# Minibinder edits against an Acidobacteriota DUF5666 protein

The target was a DUF5666 domain-containing protein from Acidobacteriota. Its binding site lay along an exposed β-strand edge, flanked by loops and the end of the chain.

Target sequence: MLNRTMNRFRRLVIVMLSFGALAAAQRPTTTPSQRAVTPAQINGVYKYDRNDFRVLALGHNKLKVQFNGEWMTRGGYPNIGEAIGEATINGNVATFIPGDTTKCKITMTFLRNKMIVEQEGLDADCGFGHNVMASGTYRRVRAGRPRWIPIPK

Starting minibinder, 67 residues: MEIKLNREEFKEFVEEAVKEIDKTGKGYVQGAVKTEDKKRIYYIFTKNILYKIVQKGDTYYLTIIKK

Predicted structure:
Amino acid sequence: MLNRTMNRFRRLVIVMLSFGALAAAQRPTTTPSQRAVTPAQINGVYKYDRNDFRVLALGHNKLKVQFNGEWMTRGGYPNIGEAIGEATINGNVATFIPGDTTKCKITMTFLRNKMIVEQEGLDADCGFGHNVMASGTYRRVRAGRPRWIPIPK
Amino acid sequence: MEIKLNREEFKEFVEEAVKEIDKTGKGYVQGAVKTEDKKRIYYIFTKNILYKIVQKGDTYYLTIIKK
């Protein structure tokens, strides 16, 4: 456990107000341009390969999202992964956790008419079928409120 | 007939199924997650048997669905 060296020491001096001493301009450097997005900019259906996402802004930094993915087995039946639930958005980046485990995290970065998705966790950690992974660069193929696909019982 | 599995037993079951599927080219693993209802359902077809596994928390309930 402790092979982790935290030698990157964080310096944390926040010096206020001392005016122009200008020792070091403290800039809160956030990620450049994490601009908020609007529902019109992100609502819709996004596709990549055999996968799709459906996205609807709910207000209050929440989205409803649905993932559907396939991986075709050699035997002709697809392995399938499906998930529907809420995501939290900050700026243009949303986090969707389809499982109740800390091992799965899906990050969705919204750009002009596309969405970059990065999955942390294995297929099974996210509750997907074998070889089904959400990562990819998705294009928005339909804008506006999506229709939800029922998940089988 | 319902069998209860813990997380480790579930992982082992899935790993064995995946090995068999990769070796023979027959079968599949499908998973569906409905986070708002806290439902996770897996359908695993391996060795000509179809299994349904419903996850509730850390417990997995496995039943055999007729092939």
């Amino acid at each position: 456990m402790l092979n982790r060296t935290m030698n990157r020491f964080r310096r944390l001096v926040i010096v206020m107000l001392s005016f122009g001493a200008l020792a070091a301009a403290q800039r809160p450097t956030t990620t450049p341009s994490q601009r908020a997005v609007t529902p019109a900019q992100i609502n819709g259906v996004y596709k990549y390969d055999r996968n799709d996402f459906r996205v609807l802004a709910l207000g209050h930094n929440k989205l409803k999202v649905q993932f559907n993915g396939e991986w075709m087995t050699r035997g002709g039946y697809p392995n399938i992964g499906e998930a529907i639930g809420e995501a939290t958005i900050n700026g243009n980046v949303a986090t969707f956790i389809p499982g109740d485990t800390t091992k799965c995290k899906i990050t969705m970065t919204f750009l002009r008419n596309k969405m970059i998705v990065e999955q942390e966790g294995l297929d099974a950690d996210c509750g997907f079928g074998h070889n089904v992974m959400a990562s990819g660069t998705y294009r928005r193929v339909r804008a506006g409120r999506p229709r939800w696909i029922p998940i089988p019982k | 007939m319902e069998i209860k599995l813990n997380r480790e037993e579930f992982k082992e079951f899935v790993e064995e199924a995946v090995k068999e599927i990769d070796k023979t080219g027959k079968g599949y693993v499908q998973g569906a997650v409905k986070t708002e209802d806290k439902k996770r359902i897996y359908y695993i077809f391996t060795k000509n048997i179809l299994y349904k596994i419903v996850q509730k928390g850390d417990t997995y309930y496995l039943t055999i669905i007729k092939k």

At the start, the binder's second strand paired with that edge, with Gly31, Val33 and the following loop's Thr35 making backbone hydrogen bonds along target Ile80 to Ile84. All structures and binding effects here came from computation, not measurement. Each candidate was built on, and compared with, the best design so far, called the baseline.

## A32E

The A32E candidate was predicted to bind more weakly and was dropped. Binder Ala32, on the pairing strand, had only grazed target Glu82, Gly127 and Ile151. With glutamate there, no reliable complex emerged. A larger, negatively charged side chain may have been repelled by target Glu82.

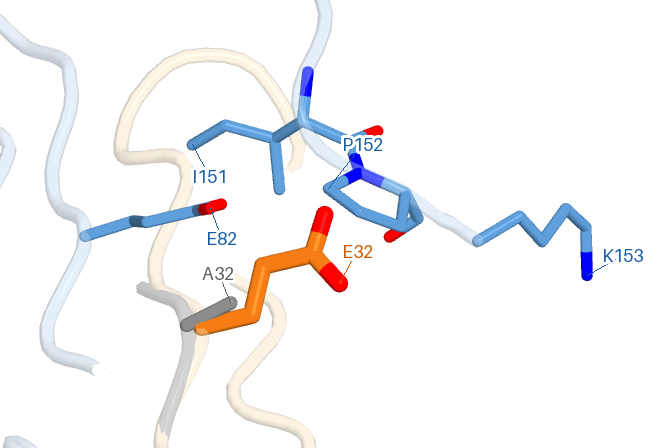
A32E laid onto the earlier design's pose, with the old side chain gray, the new one orange, and target Glu82, Ile151, Pro152 and Lys153 blue. In every panel, a dashed line is a polar contact in that particular model; a bond that most other predictions lack is treated as absent in the text.

## K39Q/R40F

Predicted binding weakened with K39Q/R40F, in the third strand. Binder Lys39 had lightly touched target Lys153, while Arg40 hydrogen-bonded to the backbone of target Pro98. The candidate could not be placed with confidence. A phenyl ring cannot donate that bond, but both edits also removed positive charge, so the cause remained open.

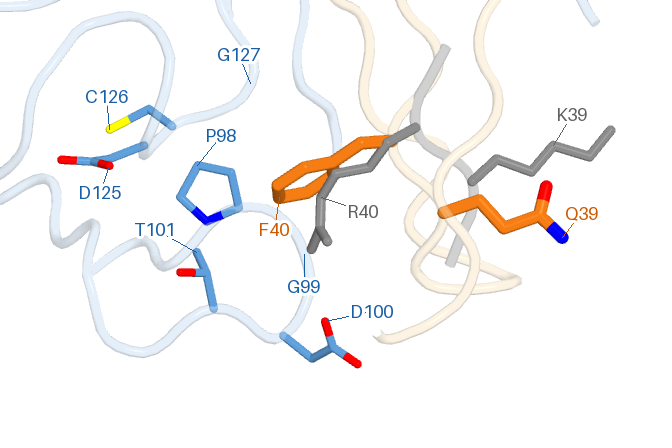
K39Q/R40F near target Pro98 to Thr101 and Asp125 to Gly127.

## G31Q

With G31Q, the binder was predicted to bind much more weakly. Its Gly31 had made backbone hydrogen bonds with target Ile80 and Glu82, and the glutamine version found no convincing placement. Glycine has no side chain, which probably let the strands approach closely at a spot with little spare room.

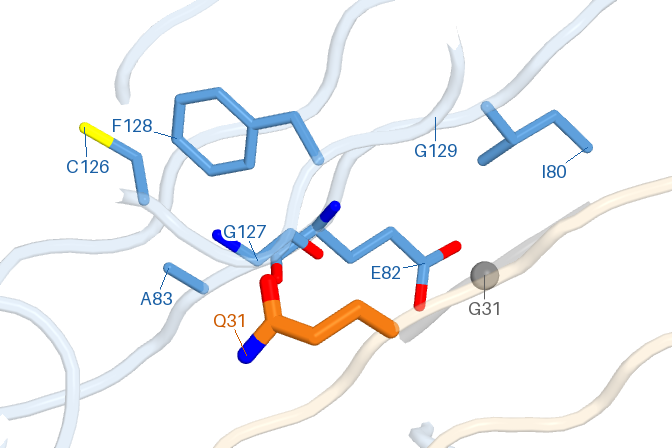
G31Q among target Ile80, Glu82, Ala83 and Cys126 to Gly129.

## Q30R

Q30R was predicted to bind more tightly and became the baseline. Binder Gln30, on the pairing strand, had hydrogen-bonded to the backbone of target Pro78 and rested against Asn79 and Ile80. Arginine kept the Ile80 contact, reached target Pro152 and formed a salt bridge with Glu82.

Binder Lys26 and Ala32 also gained packing against target Tyr77 and Pro152, respectively, while binder Gly25 lost its backbone bond to target Gly75. Pairing a long, positive side chain with the target's acid plausibly outweighed the losses.

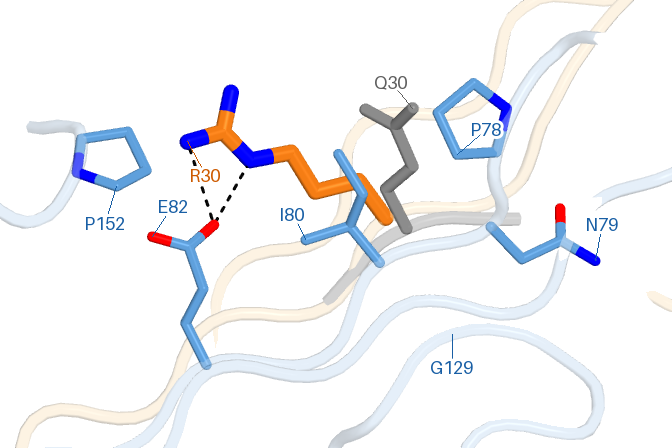
Q30R with target Pro78, Asn79, Ile80, Glu82 and Pro152.

## G31L

The G31L edit gave a binder expected to bind far more weakly. Where binder Gly31 had bonded to the backbone of target Ile80 and Glu82, leucine left no dependable pose. A hydrophobic side chain had now fared as poorly as a polar one, suggesting that bulk was the problem.

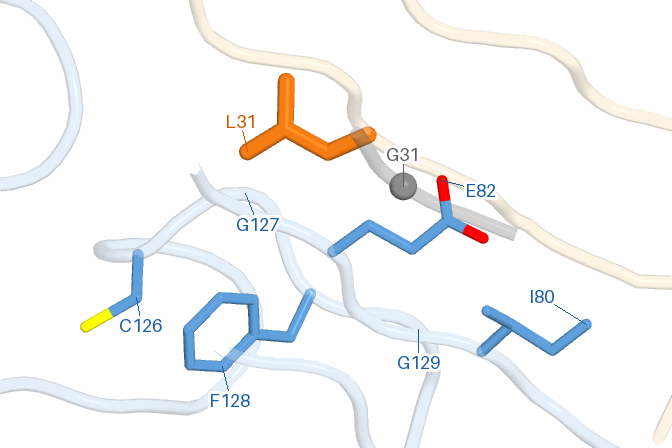
G31L beside target Ile80, Glu82 and Cys126 to Gly129.

## V33I

V33I left predicted binding about the same and was not kept. Like valine, binder Ile33 bonded to the backbone of target Glu82 and Ile84 and lay against Ala83, Pro98 and Gly127. It also reached target Phe128, but binder Arg40 lost its packing with target Gly127. The extra carbon seemed to fit without adding much.

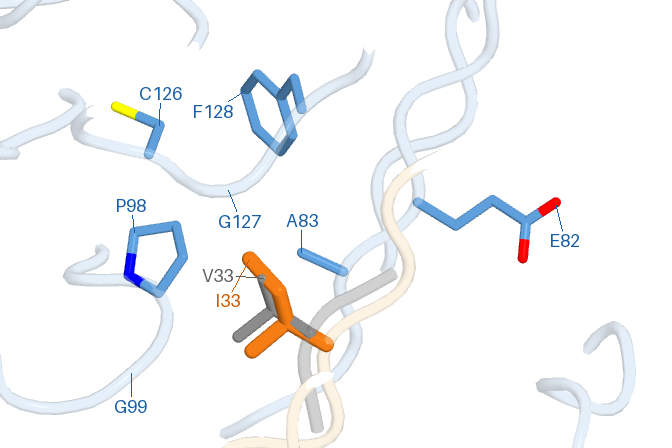
V33I with target Glu82, Ala83, Pro98, Gly127 and Phe128.

## D22K

In the first helix, D22K was predicted to make the design bind more weakly. Binder Asp22 had formed a hydrogen bond through its backbone to target Arg74, whereas lysine merely brushed target His130. Binder Arg40 gained a bond to the backbone of target Gly99 but lost packing with Gly127, and binder Ala32 lost packing with target Pro152. A positive charge near target Arg74 may have been unfavorable.

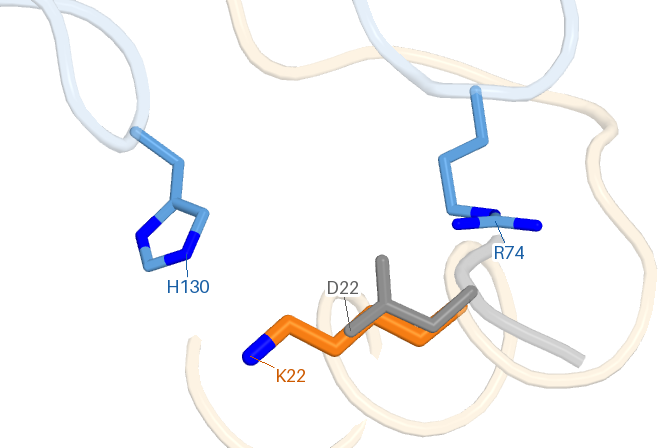
D22K alongside target Arg74 and His130.

## D22N

Modelled binding was essentially unchanged by D22N, so the baseline kept Asp22. Asparagine preserved the backbone bond to target Arg74. Binder Lys23 gained a similar bond, and binder Thr35 met target Phe96. Taken with the lysine result, this suggested that avoiding a long, positive side chain mattered more than having a negative one.

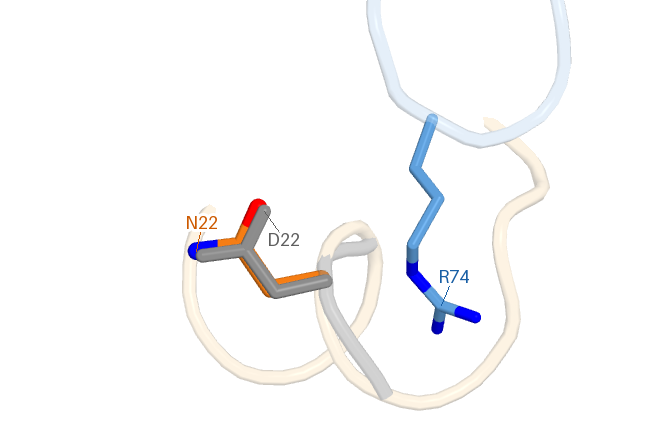
D22N next to target Arg74.

## V18I/V33P

The V18I/V33P candidate was predicted to bind about as tightly as the baseline and was set aside. Binder Ile18, in the helix, leaned on target His130 as valine had. Binder Pro33 packed against target Glu82, Ala83, Ile84 and Ile151, but valine's backbone bonds were gone; proline has no amide hydrogen to donate.

Binder Thr35 also lost its bond to target Ile84, while binder Arg40 gained bonds to the backbone of target Glu82 and Gly127. Those gains, or Ile18, may have compensated for the shorter strand pairing.

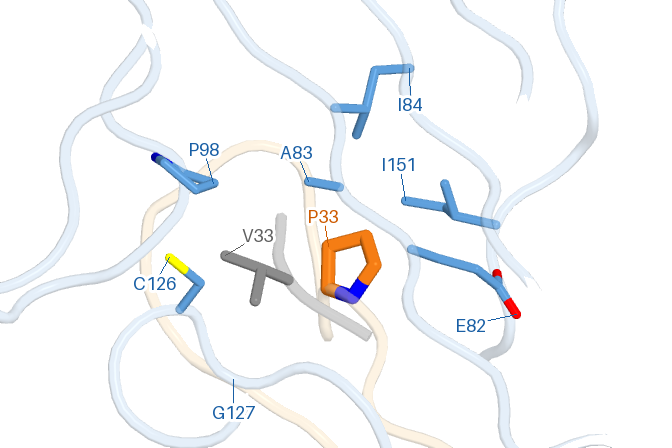
V33P with target Glu82, Ala83, Ile84, Pro98 and Ile151.

## V33T

Tighter binding was predicted for V33T, which joined Q30R in the baseline. Binder Thr33 retained the backbone bonds with target Glu82 and Ile84 and the packing with Ala83 and Pro98, though not Gly127. Farther away, the backbones of binder Lys23 and Gly25 gained bonds to target Arg74 and Gly75, respectively.

Threonine has valine's branched shape with a hydroxyl in place of a methyl. That hydroxyl showed no bond to the target, so the local contacts did not explain the gain.

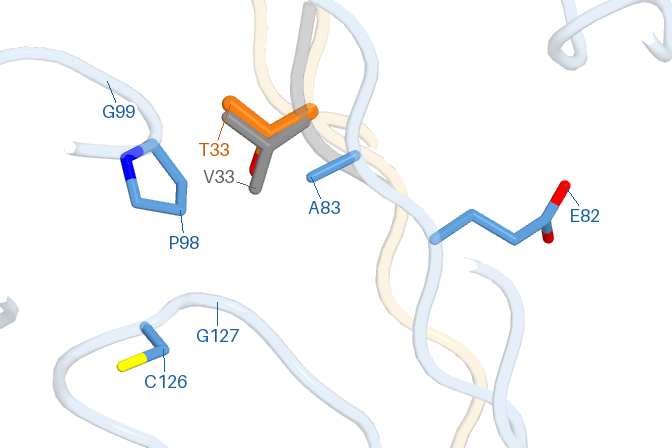
V33T near target Glu82, Ala83, Pro98 and Gly127.

## T33R

Carrying T33R, the design was predicted to bind much more weakly. Binder Thr33 had fitted against target Ala83 and Pro98 while pairing with the target strand, but arginine yielded no trustworthy complex. Its length or charge probably did not suit a spot that had accepted valine, isoleucine, proline and threonine.

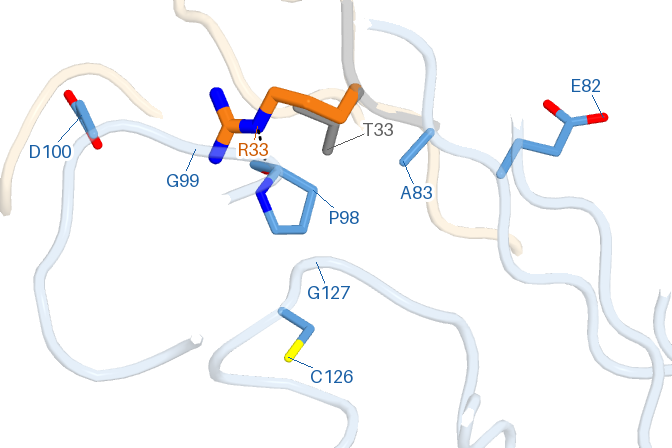
T33R among target Glu82, Ala83, Pro98 to Asp100 and Gly127.

## V18I/Y42W

Together, V18I/Y42W made a candidate predicted to bind more tightly, and both edits were carried forward. Binder Ile18 maintained the contact with target His130. On the third strand, binder Tyr42 had scarcely reached target Gly127, whereas tryptophan spread across Ala124, Gly127 and Phe128. Binder Gly25 lost its bond to target Gly75.

The broader ring offered a likely explanation, since it could cover more of the target's surface. Neither edit was tried alone, however, so the gain belonged to the pair.

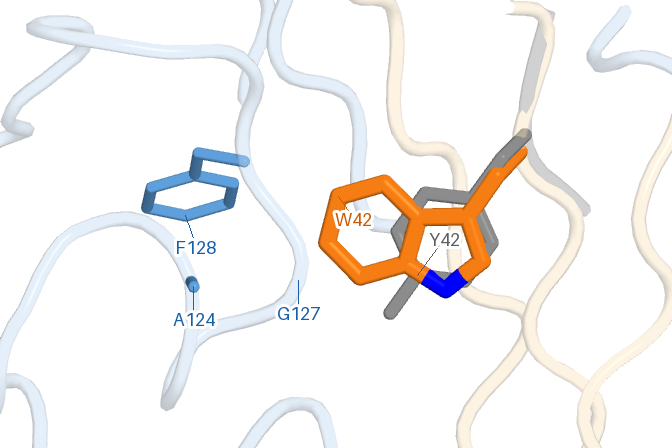
Y42W with target Ala124, Gly127 and Phe128.

## G27N/K34Q

Predicted binding fell sharply with G27N/K34Q. Binder Gly27, in the loop before the pairing strand, had skimmed target Thr73 and Tyr77, and binder Lys34 had lain against target Ile84. The candidate adopted a different pose: its Asn27 bonded to the backbone of target Glu86, Ile97 and Pro98, and its Gln34 contacted target Tyr77 and Asn79.

Each position had thus moved to the opposite end of the site. Losing glycine's flexibility may have contributed, but the edits were not separated.

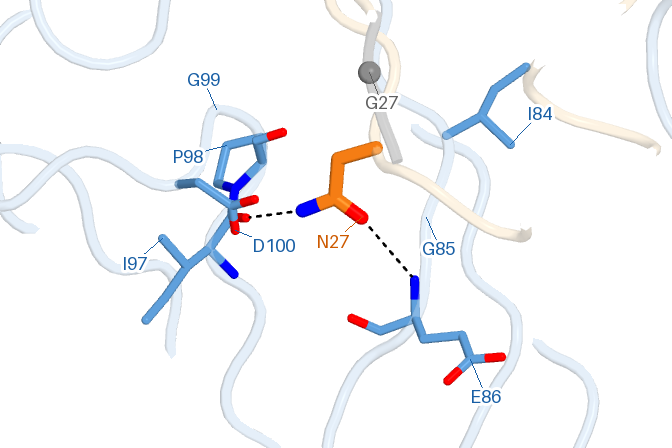
G27N, with the old binder laid onto the new pose, near target Glu86, Ile97 and Pro98.

## I18Y/Y28F

I18Y/Y28F was expected to bind more weakly than the baseline. Binder positions 18 and 28 still rested on target His130 and Tyr77, respectively. Binder Trp42 lost contact with target Phe128, although binder Asp22 and Gly25 gained hydrogen bonds to target His130 and Gly75. The bulkier Tyr18 might have shifted the binder, or Tyr28's hydroxyl might have mattered; the contacts did not settle it.

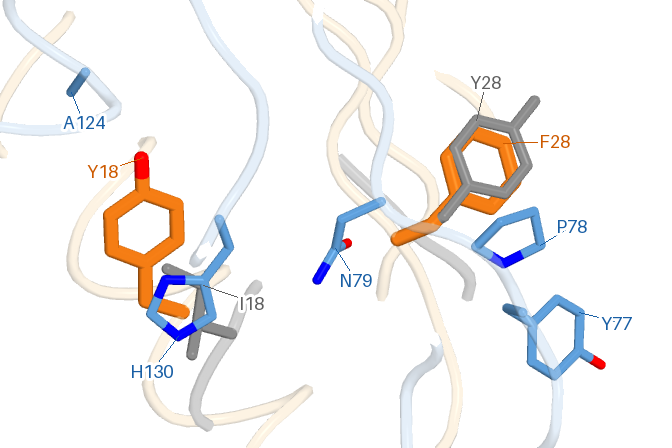
I18Y/Y28F beside target Tyr77 to Asn79, Ala124 and His130.

## A32R/T33H

Much weaker binding was predicted for A32R/T33H. Binder Ala32 had packed with target Glu82, Ile151 and Pro152. Arginine gave up Ile151 and formed a salt bridge with Glu82, while binder Arg30 lost its own bridge to that residue. Binder His33 kept threonine's backbone bonds but no longer sat against target Ala83. The arginines may have competed for the same acid, and histidine may have been too bulky, but neither effect was isolated.

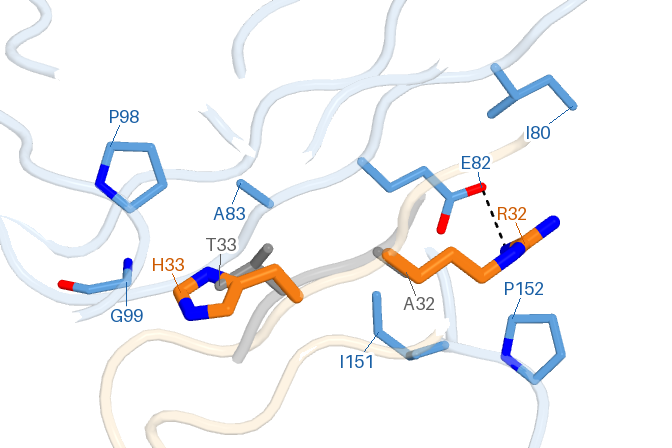
A32R/T33H with target Glu82, Ala83, Pro98, Ile151 and Pro152.

## I41V

I41V made little difference to predicted binding and was not adopted. Binder Ile41, on the third strand, had rested against target Lys153, while the shorter valine only brushed Pro152 and Lys153. This contact at the very end of the target chain appeared to contribute little.

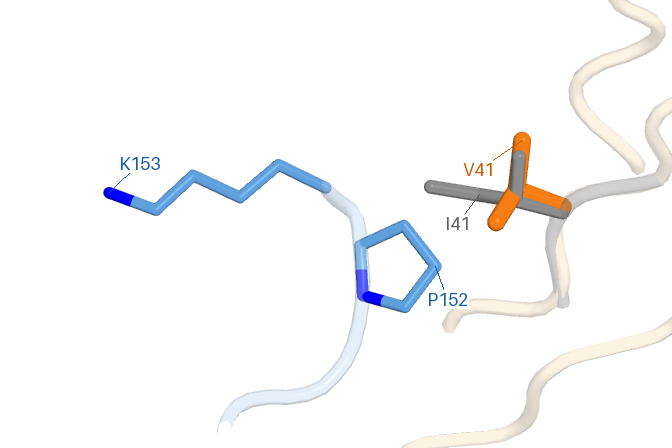
I41V near target Pro152 and Lys153.

## K26L/V29M

With K26L/V29M, computed binding stayed about level, and the baseline stood. Binder Lys26 had lain against target Tyr77, but leucine made no consistent contact from that loop. Binder Met29 preserved valine's backbone bonds to target Asn79 and Ile80 and its packing with Gly129, and added His130. Binder Asp22 and Gly25 gained bonds to target His130 and Gly75. These changes may have been minor or may have cancelled out.

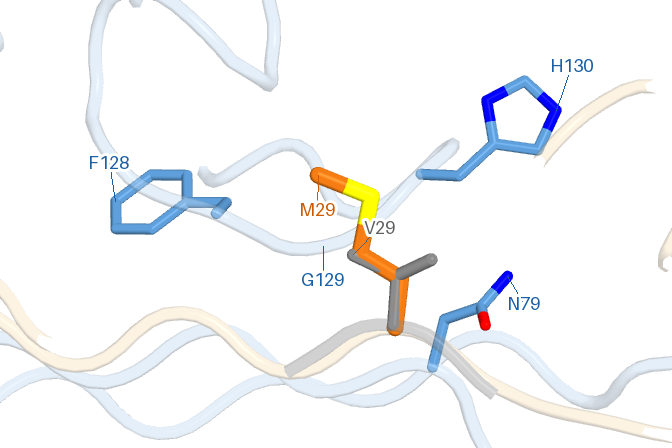
V29M with target Asn79, Phe128, Gly129 and His130.

## K39F/R40Y

The K39F/R40Y candidate was predicted to bind more weakly. Binder Arg40 had hydrogen-bonded to the backbone of target Asp125 and Cys126 and lain against Gly127. Tyrosine instead bonded to the backbone of target Gly99 and packed with Gly99 and Asp100. Binder Phe39 lost lysine's faint contact with target Lys153, and binder Trp42 lost target Phe128.

Arginine is well suited to donating bonds to backbone carbonyls, which might explain both setbacks with an aromatic residue here, although Lys39 changed each time too.

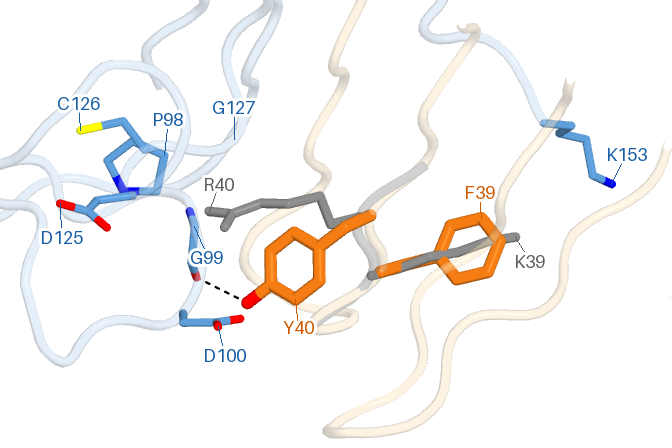
K39F/R40Y among target Gly99, Asp100, Asp125 to Gly127 and Lys153.

## V18I/Q30R/V33T/Y42W

The best design overall carried V18I/Q30R/V33T/Y42W. It was predicted to bind far more tightly than the starting design, with a confidently modelled interface.

Final sequence: MEIKLNREEFKEFVEEAIKEIDKTGKGYVRGATKTEDKKRIWYIFTKNILYKIVQKGDTYYLTIIKK

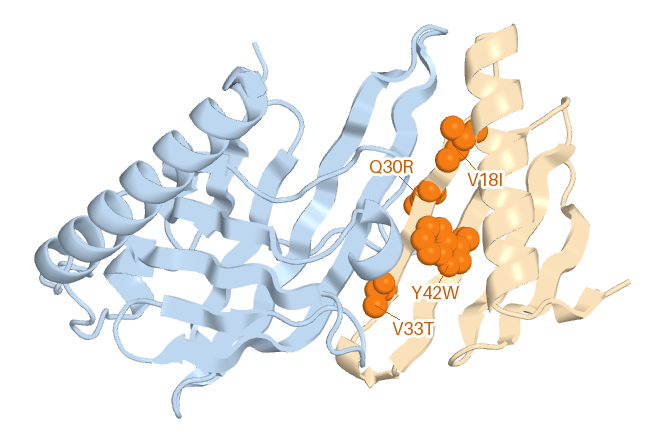
The whole final complex, with the target pale blue, the binder pale orange and the side chains changed by V18I/Q30R/V33T/Y42W as orange spheres.

## What this target wanted from a binder

The predictions favored a binder whose positions 29 to 35 paired backbone to backbone with target Ile80 to Ile84. Along that stretch, they preferred arginine at 30 to reach target Glu82, glycine at 31, a small alanine at 32, and a compact, uncharged residue at 33, with threonine the best tried.

Around the strand, they favored binder Ile18 on target His130 together with the broad ring of binder Trp42 over target Ala124, Gly127 and Phe128. They also favored keeping binder Lys39 and Arg40, the latter bonding to the target backbone, and either aspartate or asparagine at binder position 22, near target Arg74. Binder positions 26, 29 and 41 tolerated the hydrophobic replacements tried.

The binder edits to avoid, by these predictions, were bulky residues at 31, glutamate at 32, arginine at 33 and lysine at 22. Paired edits also cautioned, less specifically, against aromatics at 18 or 40, arginine at 32 with histidine at 33, and replacing Gly27 and Lys34 together.